A tryptophan in a loop of a bacterial type II toxin of the PemK/MazF family sits at the centre of the site studied here, where a nanobody surrounds it with both framework and CDR side chains. The structures and effects described below are computed, and remain plausible predictions that no experiment has checked.

The toxin sequence: MAVKANPQPGDVILVEFPFSDVEGSKQRPAVVVSASSYPDCENEVIVLMITSQIQRAVCETDCQLWDWREAGLTTPSAVRCRPATIRMERVKSILGRLSEPDWQAVRECLRRAFGI

The starting nanobody: QVKLEESGGGLVQAGRSLRLSCAASEHLSSLGRMGWFRQAPGKERESVAVIVIGVDLISYADSVKGRFTISRDNAKKTLYLQMNSLKPEDTAVYYCAANTPRNLWSSSWGQGTQVTVSS

Computed backbone of the complex, before any changes:
Amino acid sequence: MAVKANPQPGDVILVEFPFSDVEGSKQRPAVVVSASSYPDCENEVIVLMITSQIQRAVCETDCQLWDWREAGLTTPSAVRCRPATIRMERVKSILGRLSEPDWQAVRECLRRAFGI
Amino acid sequence: QVKLEESGGGLVQAGRSLRLSCAASEHLSSLGRMGWFRQAPGKERESVAVIVIGVDLISYADSVKGRFTISRDNAKKTLYLQMNSLKPEDTAVYYCAANTPRNLWSSSWGQGTQVTVSS
């Protein structure tokens, strides 16, 4: 079921992807990084994917989340700076929001990834 | 490599206070995030209090809000955790952590200091 209210920058959401693998998992957490007005044009948001496989998130642009529990996640997690544009209907739910320190860290990683 | 060394742990009665210290081998201004984590037996290590150095953005775990205060002394290269109104549930090994703004995918950790809160 689609989320009724638009997610905001810094929100941690559950994103539904088309079924494509044998594990059957098609829902993954992500953090919204697009501006509040971004969905107005195409009903989309830009997100960065969140992974519990923190040992694999070792790129200079990856970011460990320190306050993952308060953000609505159930296990230690990291943000990988792999932007994806997601149609709003794929947003299953809002799990929470990054703490201010974690949001600042993610924003810094995003700046570095885009060279700005 | 920043080295971090925690101190100030111990056995304390519920309702009392304790202050933890974390001495860093570098000036705190060269670090990005610093924070305190704790790990009770059989549980995941969890953040307790986090600060972004320079801009003083601070977060606390819900379980410690209003009781714990993170602070720093730049001259002493030291991060503090003031823990008031301690509860038995606060019993854990407390760790200091830091990373630099350029290395947010990896954290430096101290060896930890035990805090035990008795009834």

Numbering runs sequentially along each chain, without an antibody scheme. The tryptophan is toxin W66, and the site also takes in its neighbouring loop residues and the helix running from E100 to R112. All mutations are in the nanobody, and the residues they contact are the toxin's. Each variant is built on the current lead, initially the starting nanobody.

The first variant is S59T+P101N. In CDR2, S59 hydrogen-bonds to toxin D67 and rests on toxin P101, while the nanobody's own P101, in CDR3, grazes E108. The predicted interface is likely worse than the current lead's. N101 makes a backbone hydrogen bond to R112, but T59 gives up both serine contacts and only brushes E100. Threonine's extra methyl may keep its hydroxyl from facing D67.

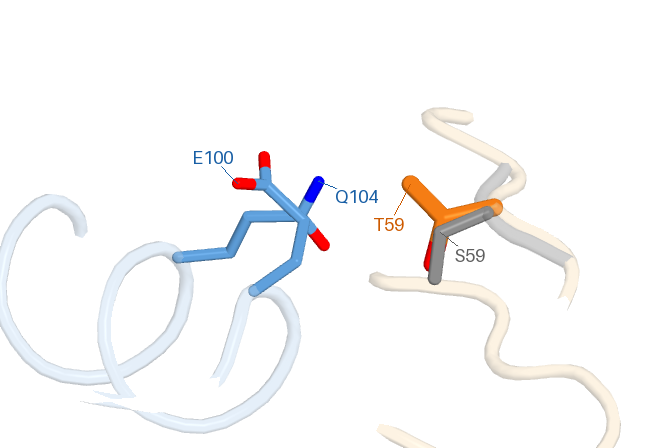
S59T near toxin E100 and Q104, with the old binder laid onto the new pose; old side chains are gray, new ones orange and toxin residues blue. The close-ups each come from a single predicted structure, whose polar contacts are dashed; the description keeps to bonds found in a majority of the models.

Next comes R33F+V52H. R33, in CDR1, forms a salt bridge with toxin D102, hydrogen-bonds to the Q64 backbone and packs on W66 and A105; V52, in CDR2, lies against toxin P101. Grafting the pair onto the current lead greatly loosens its predicted grip. No reliable pose emerges. Phenylalanine can make neither of arginine's polar bonds, a plausible cause, though the histidine may contribute.

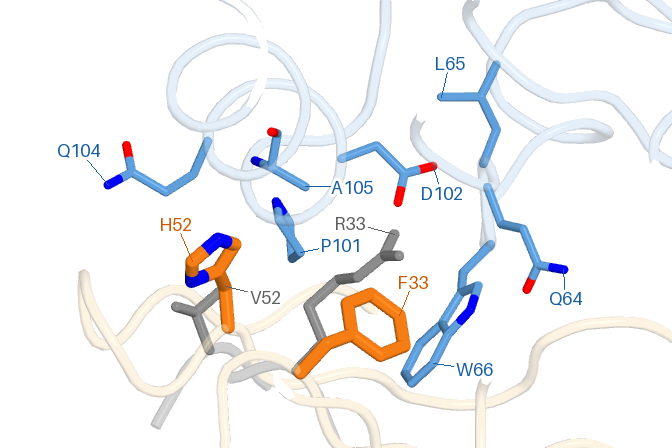
R33F+V52H laid onto the earlier pose, near toxin Q64, W66, P101 and D102.

V52M+N99V+W105L changes V52 along with two CDR3 residues. N99 packs on toxin W66, and W105 covers V58, C59, E60 and D62, hydrogen-bonding to the V58 backbone and, through its own backbone, to Q64. Predicted binding drops sharply. The complex has no dependable arrangement, so the three mutations cannot be told apart, although leucine offers that loop less surface than a flat ring.

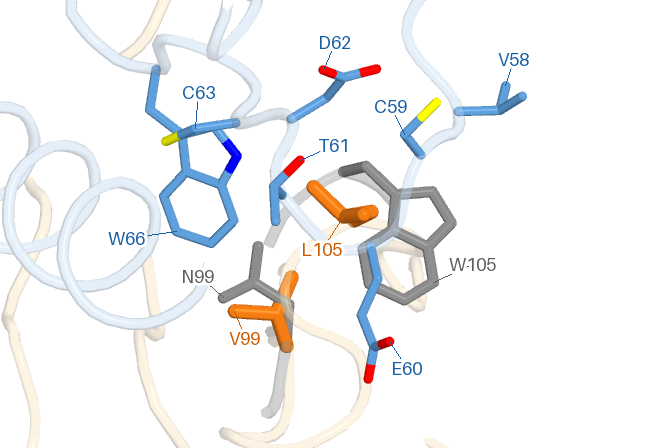
W105L and N99V laid onto the earlier pose, beside toxin V58 to C63 and W66.

In M34V+N99I+R102Q, M34 of CDR1 starts at the fringe of toxin W66 and N99 against it. R102, in CDR3, pairs with E60 while lying against the like-charged R112. This variant is a large predicted regression from the current lead. Its placement is uncertain. Glutamine removes both a charge attraction and a repulsion, so the cause stays open.

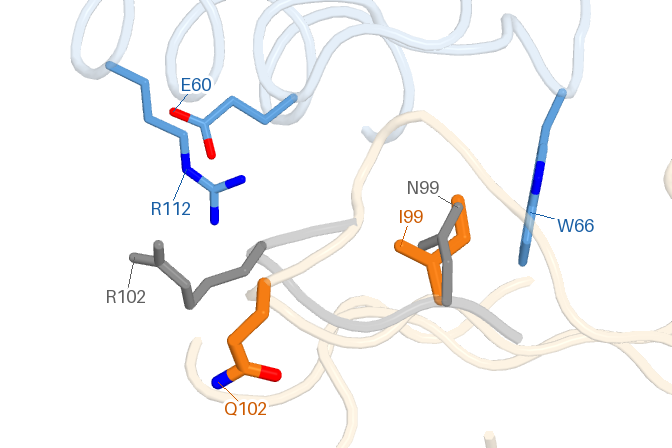
R102Q and N99I with toxin E60, W66 and R112.

G35P+N99S alters two neighbours of toxin W66: G35, which only skims it, and N99, which packs on it. The prediction is a much worse binder. No trustworthy pose is found. Proline restricts the backbone and removes an amide hydrogen, so it could distort the strand beside the tryptophan.

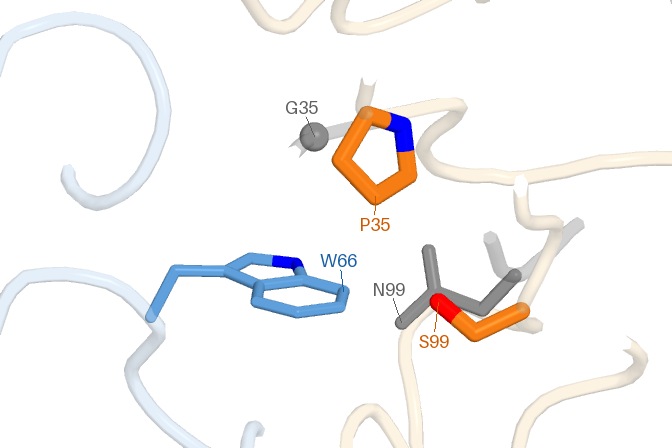
N99S and G35P beside toxin W66.

N99I+W105R replaces the asparagine against toxin W66 and the tryptophan over the V58 to D62 loop. The modelled interface is likely poorer than the current lead's. I99 still packs on W66, and R105 reproduces the tryptophan's contacts, including the bond to V58. Nanobody L104 slips off toxin A105, but the contacts otherwise explain little.

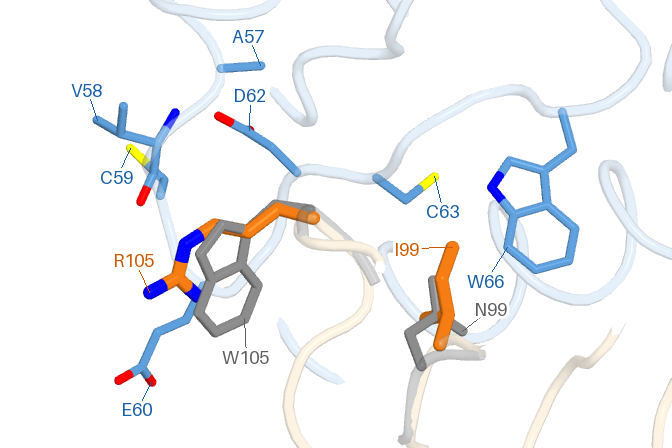
W105R and N99I with toxin V58, C59, E60, D62 and W66.

I58L+W105Y pairs a change at that same nanobody tryptophan with one at I58, a CDR2 residue that just reaches toxin P101. Adding them improves the predicted grip, and this variant becomes the current lead. Y105 keeps the loop packing and the backbone bond to Q64 but drops the bond to V58, which thus appears dispensable. L58 stays peripheral. A smaller ring may sit more comfortably here, though the contacts reveal no clear gain.

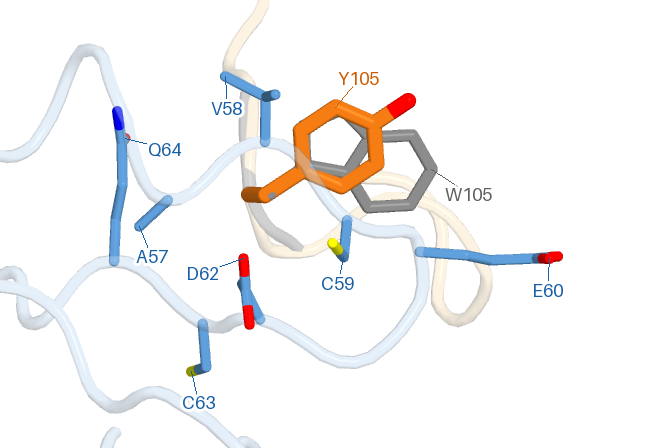
W105Y against toxin V58, C59, E60, D62 and Q64.

A98I+N99T mutates adjacent CDR3 residues, the first grazing toxin W66 and the second packing on it. Binding is predicted to fall steeply. Both new residues keep those relationships, but nanobody S47 loses its hydrogen bond to the W66 backbone, and the salt bridge to toxin R69 passes from framework E46 to E44. Two branched side chains in a row may shift how the nanobody sits.

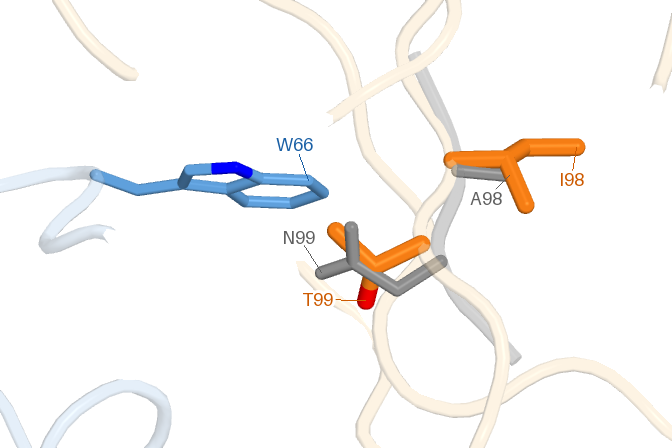
N99T and A98I next to toxin W66.

The next variant is V50I+S59E+Y105A. V50, in CDR2, packs on toxin W66 and P101, S59 bonds to D67, and Y105 covers the V58 to D62 loop. The computed result is a step back from the current lead. I50 keeps valine's contacts, but E59 loses the D67 bond and brings its negative charge near E70. Nanobody A105 holds only D62. Repulsion and an uncovered loop are both reasonable explanations.

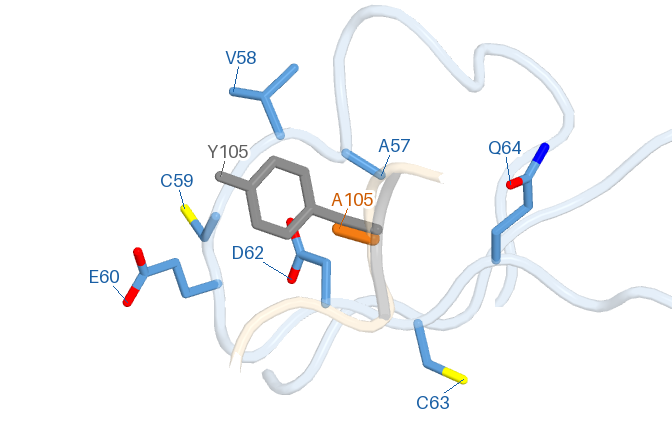
Y105A beside toxin V58, C59, E60, D62 and Q64.

G32Y+L58M+S107T touches all three CDRs. G32 has no steady contact, L58 brushes toxin E100 and P101, and S107 hydrogen-bonds to Q64 and W66. The model predicts a better binder, and all three mutations enter the current lead. Y32 reaches the toxin helix, bonding to the Q104 backbone and packing on A105. T107 keeps both serine bonds and adds packing on W66, while M58 remains marginal. The gain plausibly comes from adding surface while preserving those bonds.

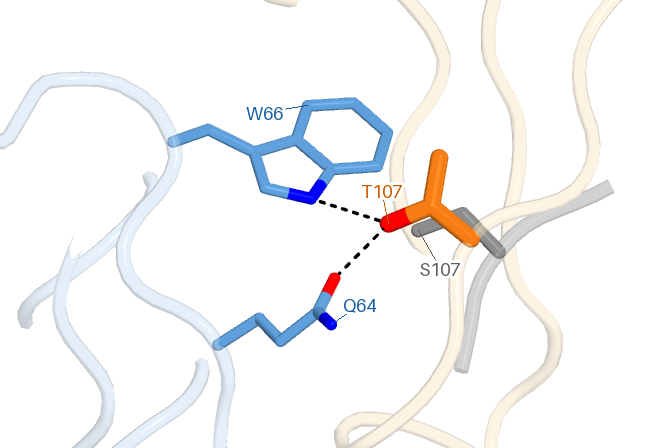
S107T with toxin Q64 and W66.

P101Y+L104Y changes two CDR3 residues. Nanobody P101 now makes a backbone hydrogen bond to toxin R112, and L104 nestles among C63, A105, E108 and C109, its backbone bonded to that of Q64. The predicted fit is likely worse than the current lead's. Y101 finds no stable partner. Y104 keeps leucine's contacts, yet nanobody Y32 loses both its holds on the helix, perhaps because the larger ring crowds that area.

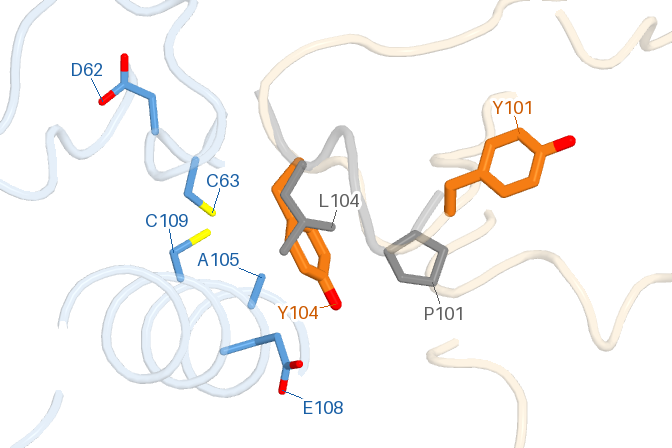
L104Y and P101Y near toxin C63, A105, E108 and C109.

In L57V+L104I+Y105F, the CDR2 residue L57 starts against toxin Q104, L104 between loop and helix, and Y105 on the loop, with backbone bonds to D62 and Q64. These mutations loosen the modelled grip. V57 moves to toxin E100 and P101, and I104 keeps leucine's partners. F105 still packs but loses both backbone bonds. Tyrosine's hydroxyl makes neither bond, so a small shift of CDR3 is a possible cause.

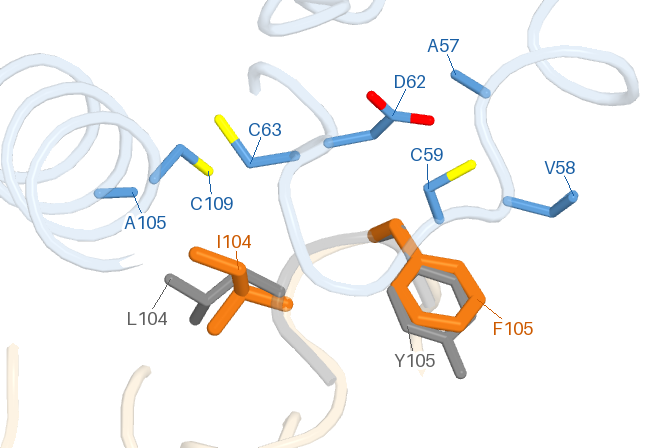
Y105F and L104I with toxin V58, C59, D62, C63, A105 and C109.

R33Y+T107F puts rings in place of the arginine paired with toxin D102 and the threonine bonded to Q64 and W66. Predicted binding goes down a long way. Y33 hydrogen-bonds to D102 and the toxin P101 backbone, but the salt bridge and the Q64 bond are gone. F107 packs without hydrogen bonding. Aromatic surface seems a poor substitute for these polar links.

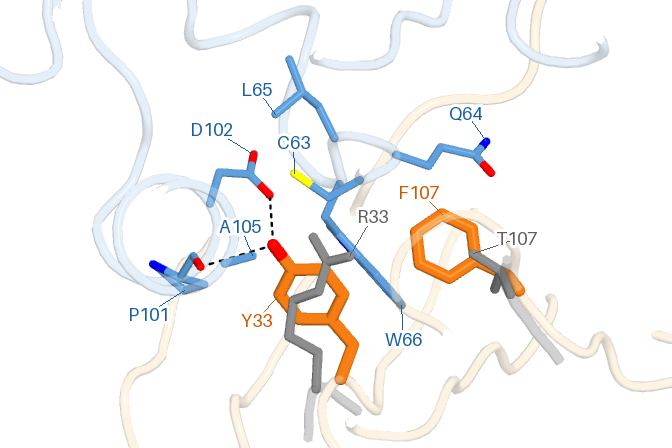
R33Y and T107F around toxin Q64, W66, P101 and D102.

L57E+S59R+T107P replaces the leucine on toxin Q104, the serine bonded to D67, and the threonine bonded to Q64 and W66. It is a predicted regression from the current lead. R59 forms salt bridges with D67 and E70, and E57 lies against the like-charged E100. P107 makes neither of threonine's bonds, and nanobody S47 and Y105 each lose a bond to the loop. Those losses may outweigh the new salt bridges.

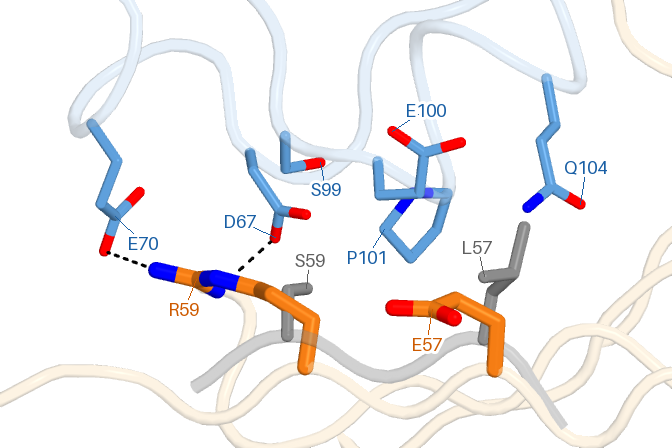
S59R and L57E near toxin D67, E70, E100, P101 and Q104.

R33S+T107W shrinks the partner of toxin D102 and enlarges the residue bonded to Q64 and W66. A far worse binder is expected. S33 scarcely reaches W66, and W107 packs on Q64, L65 and W66 with no hydrogen bonds. The large loss fits the other replacements of R33, all of which remove its charge, although none is tested alone.

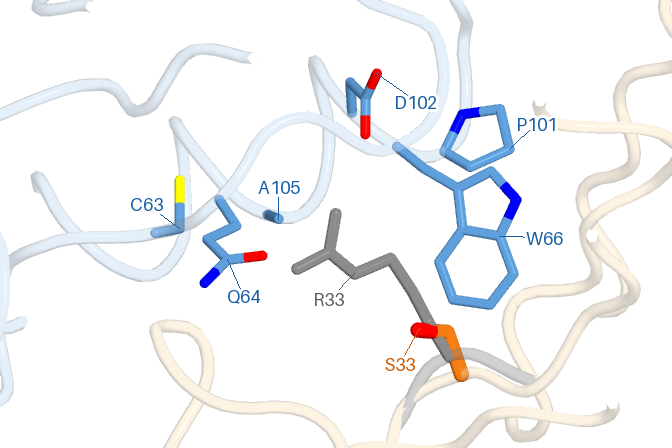
R33S with toxin Q64, W66, P101, D102 and A105.

G35K+R102T+L104I changes the glycine skimming toxin W66, the arginine paired with E60, and the leucine between C63 and the helix. The computed interface is likely far worse than the current lead's. No convincing pose remains. An earlier variant carrying L104I keeps its pose, so suspicion falls on losing R102 or on fitting lysine where glycine may leave little room.

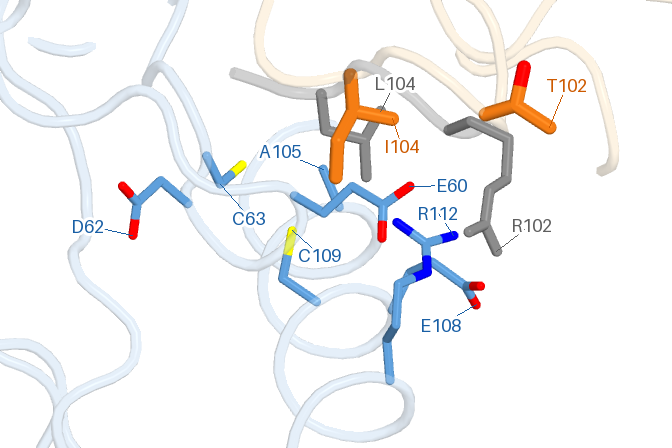
L104I and R102T laid onto the earlier pose, near toxin E60, C63, A105, C109 and R112.

V50W+V55N lies wholly in CDR2. V50 packs on toxin W66 and P101, whereas V55 has no lasting contact. Grafting on the pair tightens the predicted grip, making this the current lead. W50 spans toxin W66, D67, P101 and D102 and hydrogen-bonds to D67, while N55 adds a hydrogen bond to Q104. Tryptophan probably fills space that valine leaves open, but either mutation could supply the gain.

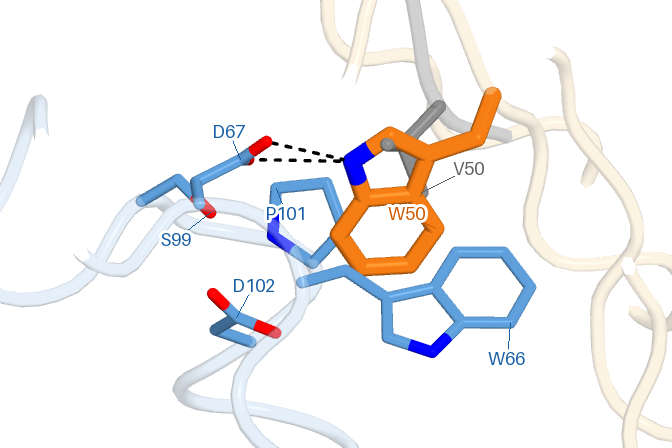
V50W among toxin W66, D67, P101 and D102.

In S59T+L104F, the serine starts bonded to toxin D67 and the leucine packed on C63, A105 and C109. Binding goes down in the prediction. F104 keeps those contacts and adds E108, while T59 rests on toxin P101 without the D67 bond. Both variants with threonine here lose that bond, which makes it a likely contributor.

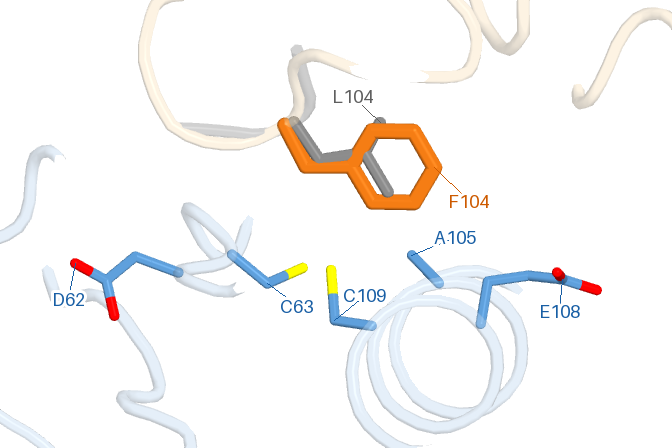
L104F with toxin C63, A105, E108 and C109.

The best design overall is the lead formed by adding V50W+V55N. It carries G32Y+V50W+V55N+I58M+W105Y+S107T relative to the start, and is predicted to bind far better, with a confidently modelled interface.

Its sequence: QVKLEESGGGLVQAGRSLRLSCAASEHLSSLYRMGWFRQAPGKERESVAWIVIGNDLMSYADSVKGRFTISRDNAKKTLYLQMNSLKPEDTAVYYCAANTPRNLYSTSWGQGTQVTVSS

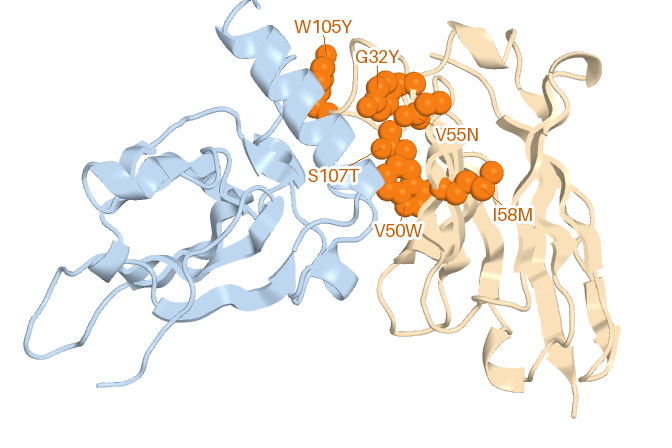
The final complex, with the toxin pale blue, the nanobody pale orange and side chains that differ from the start as orange spheres.

The predictions favor a binder that encloses toxin W66 and hydrogen-bonds to the loop around it. Nanobody F37, W50 and A97 supply packing, while small hydroxyl side chains at 47, 59 and 107 bond to Q64, W66 and D67. Serine is preferred at 59 and threonine suits 107. Arginine at 33 links the loop to toxin D102, and framework E46 pairs with toxin R69. In CDR3, the favored residues are leucine at 104, between loop and helix, and tyrosine at 105, across toxin V58 to D62. Nanobody Y32 and N55 extend the interface with polar bonds to toxin Q104.

The predictions disfavor removing the charge at nanobody 33, replacing the hydroxyl at 107 with a ring, putting an acid at 59 near toxin E70, or stripping 105 down to alanine. Variants that alter nanobody G35, N99, R102 or L104 also fare worse. Because every variant combines mutations, these preferences are inferences about individual positions. Overall, the modelled gains come with added packing and hydrogen bonds that leave the central polar links in place.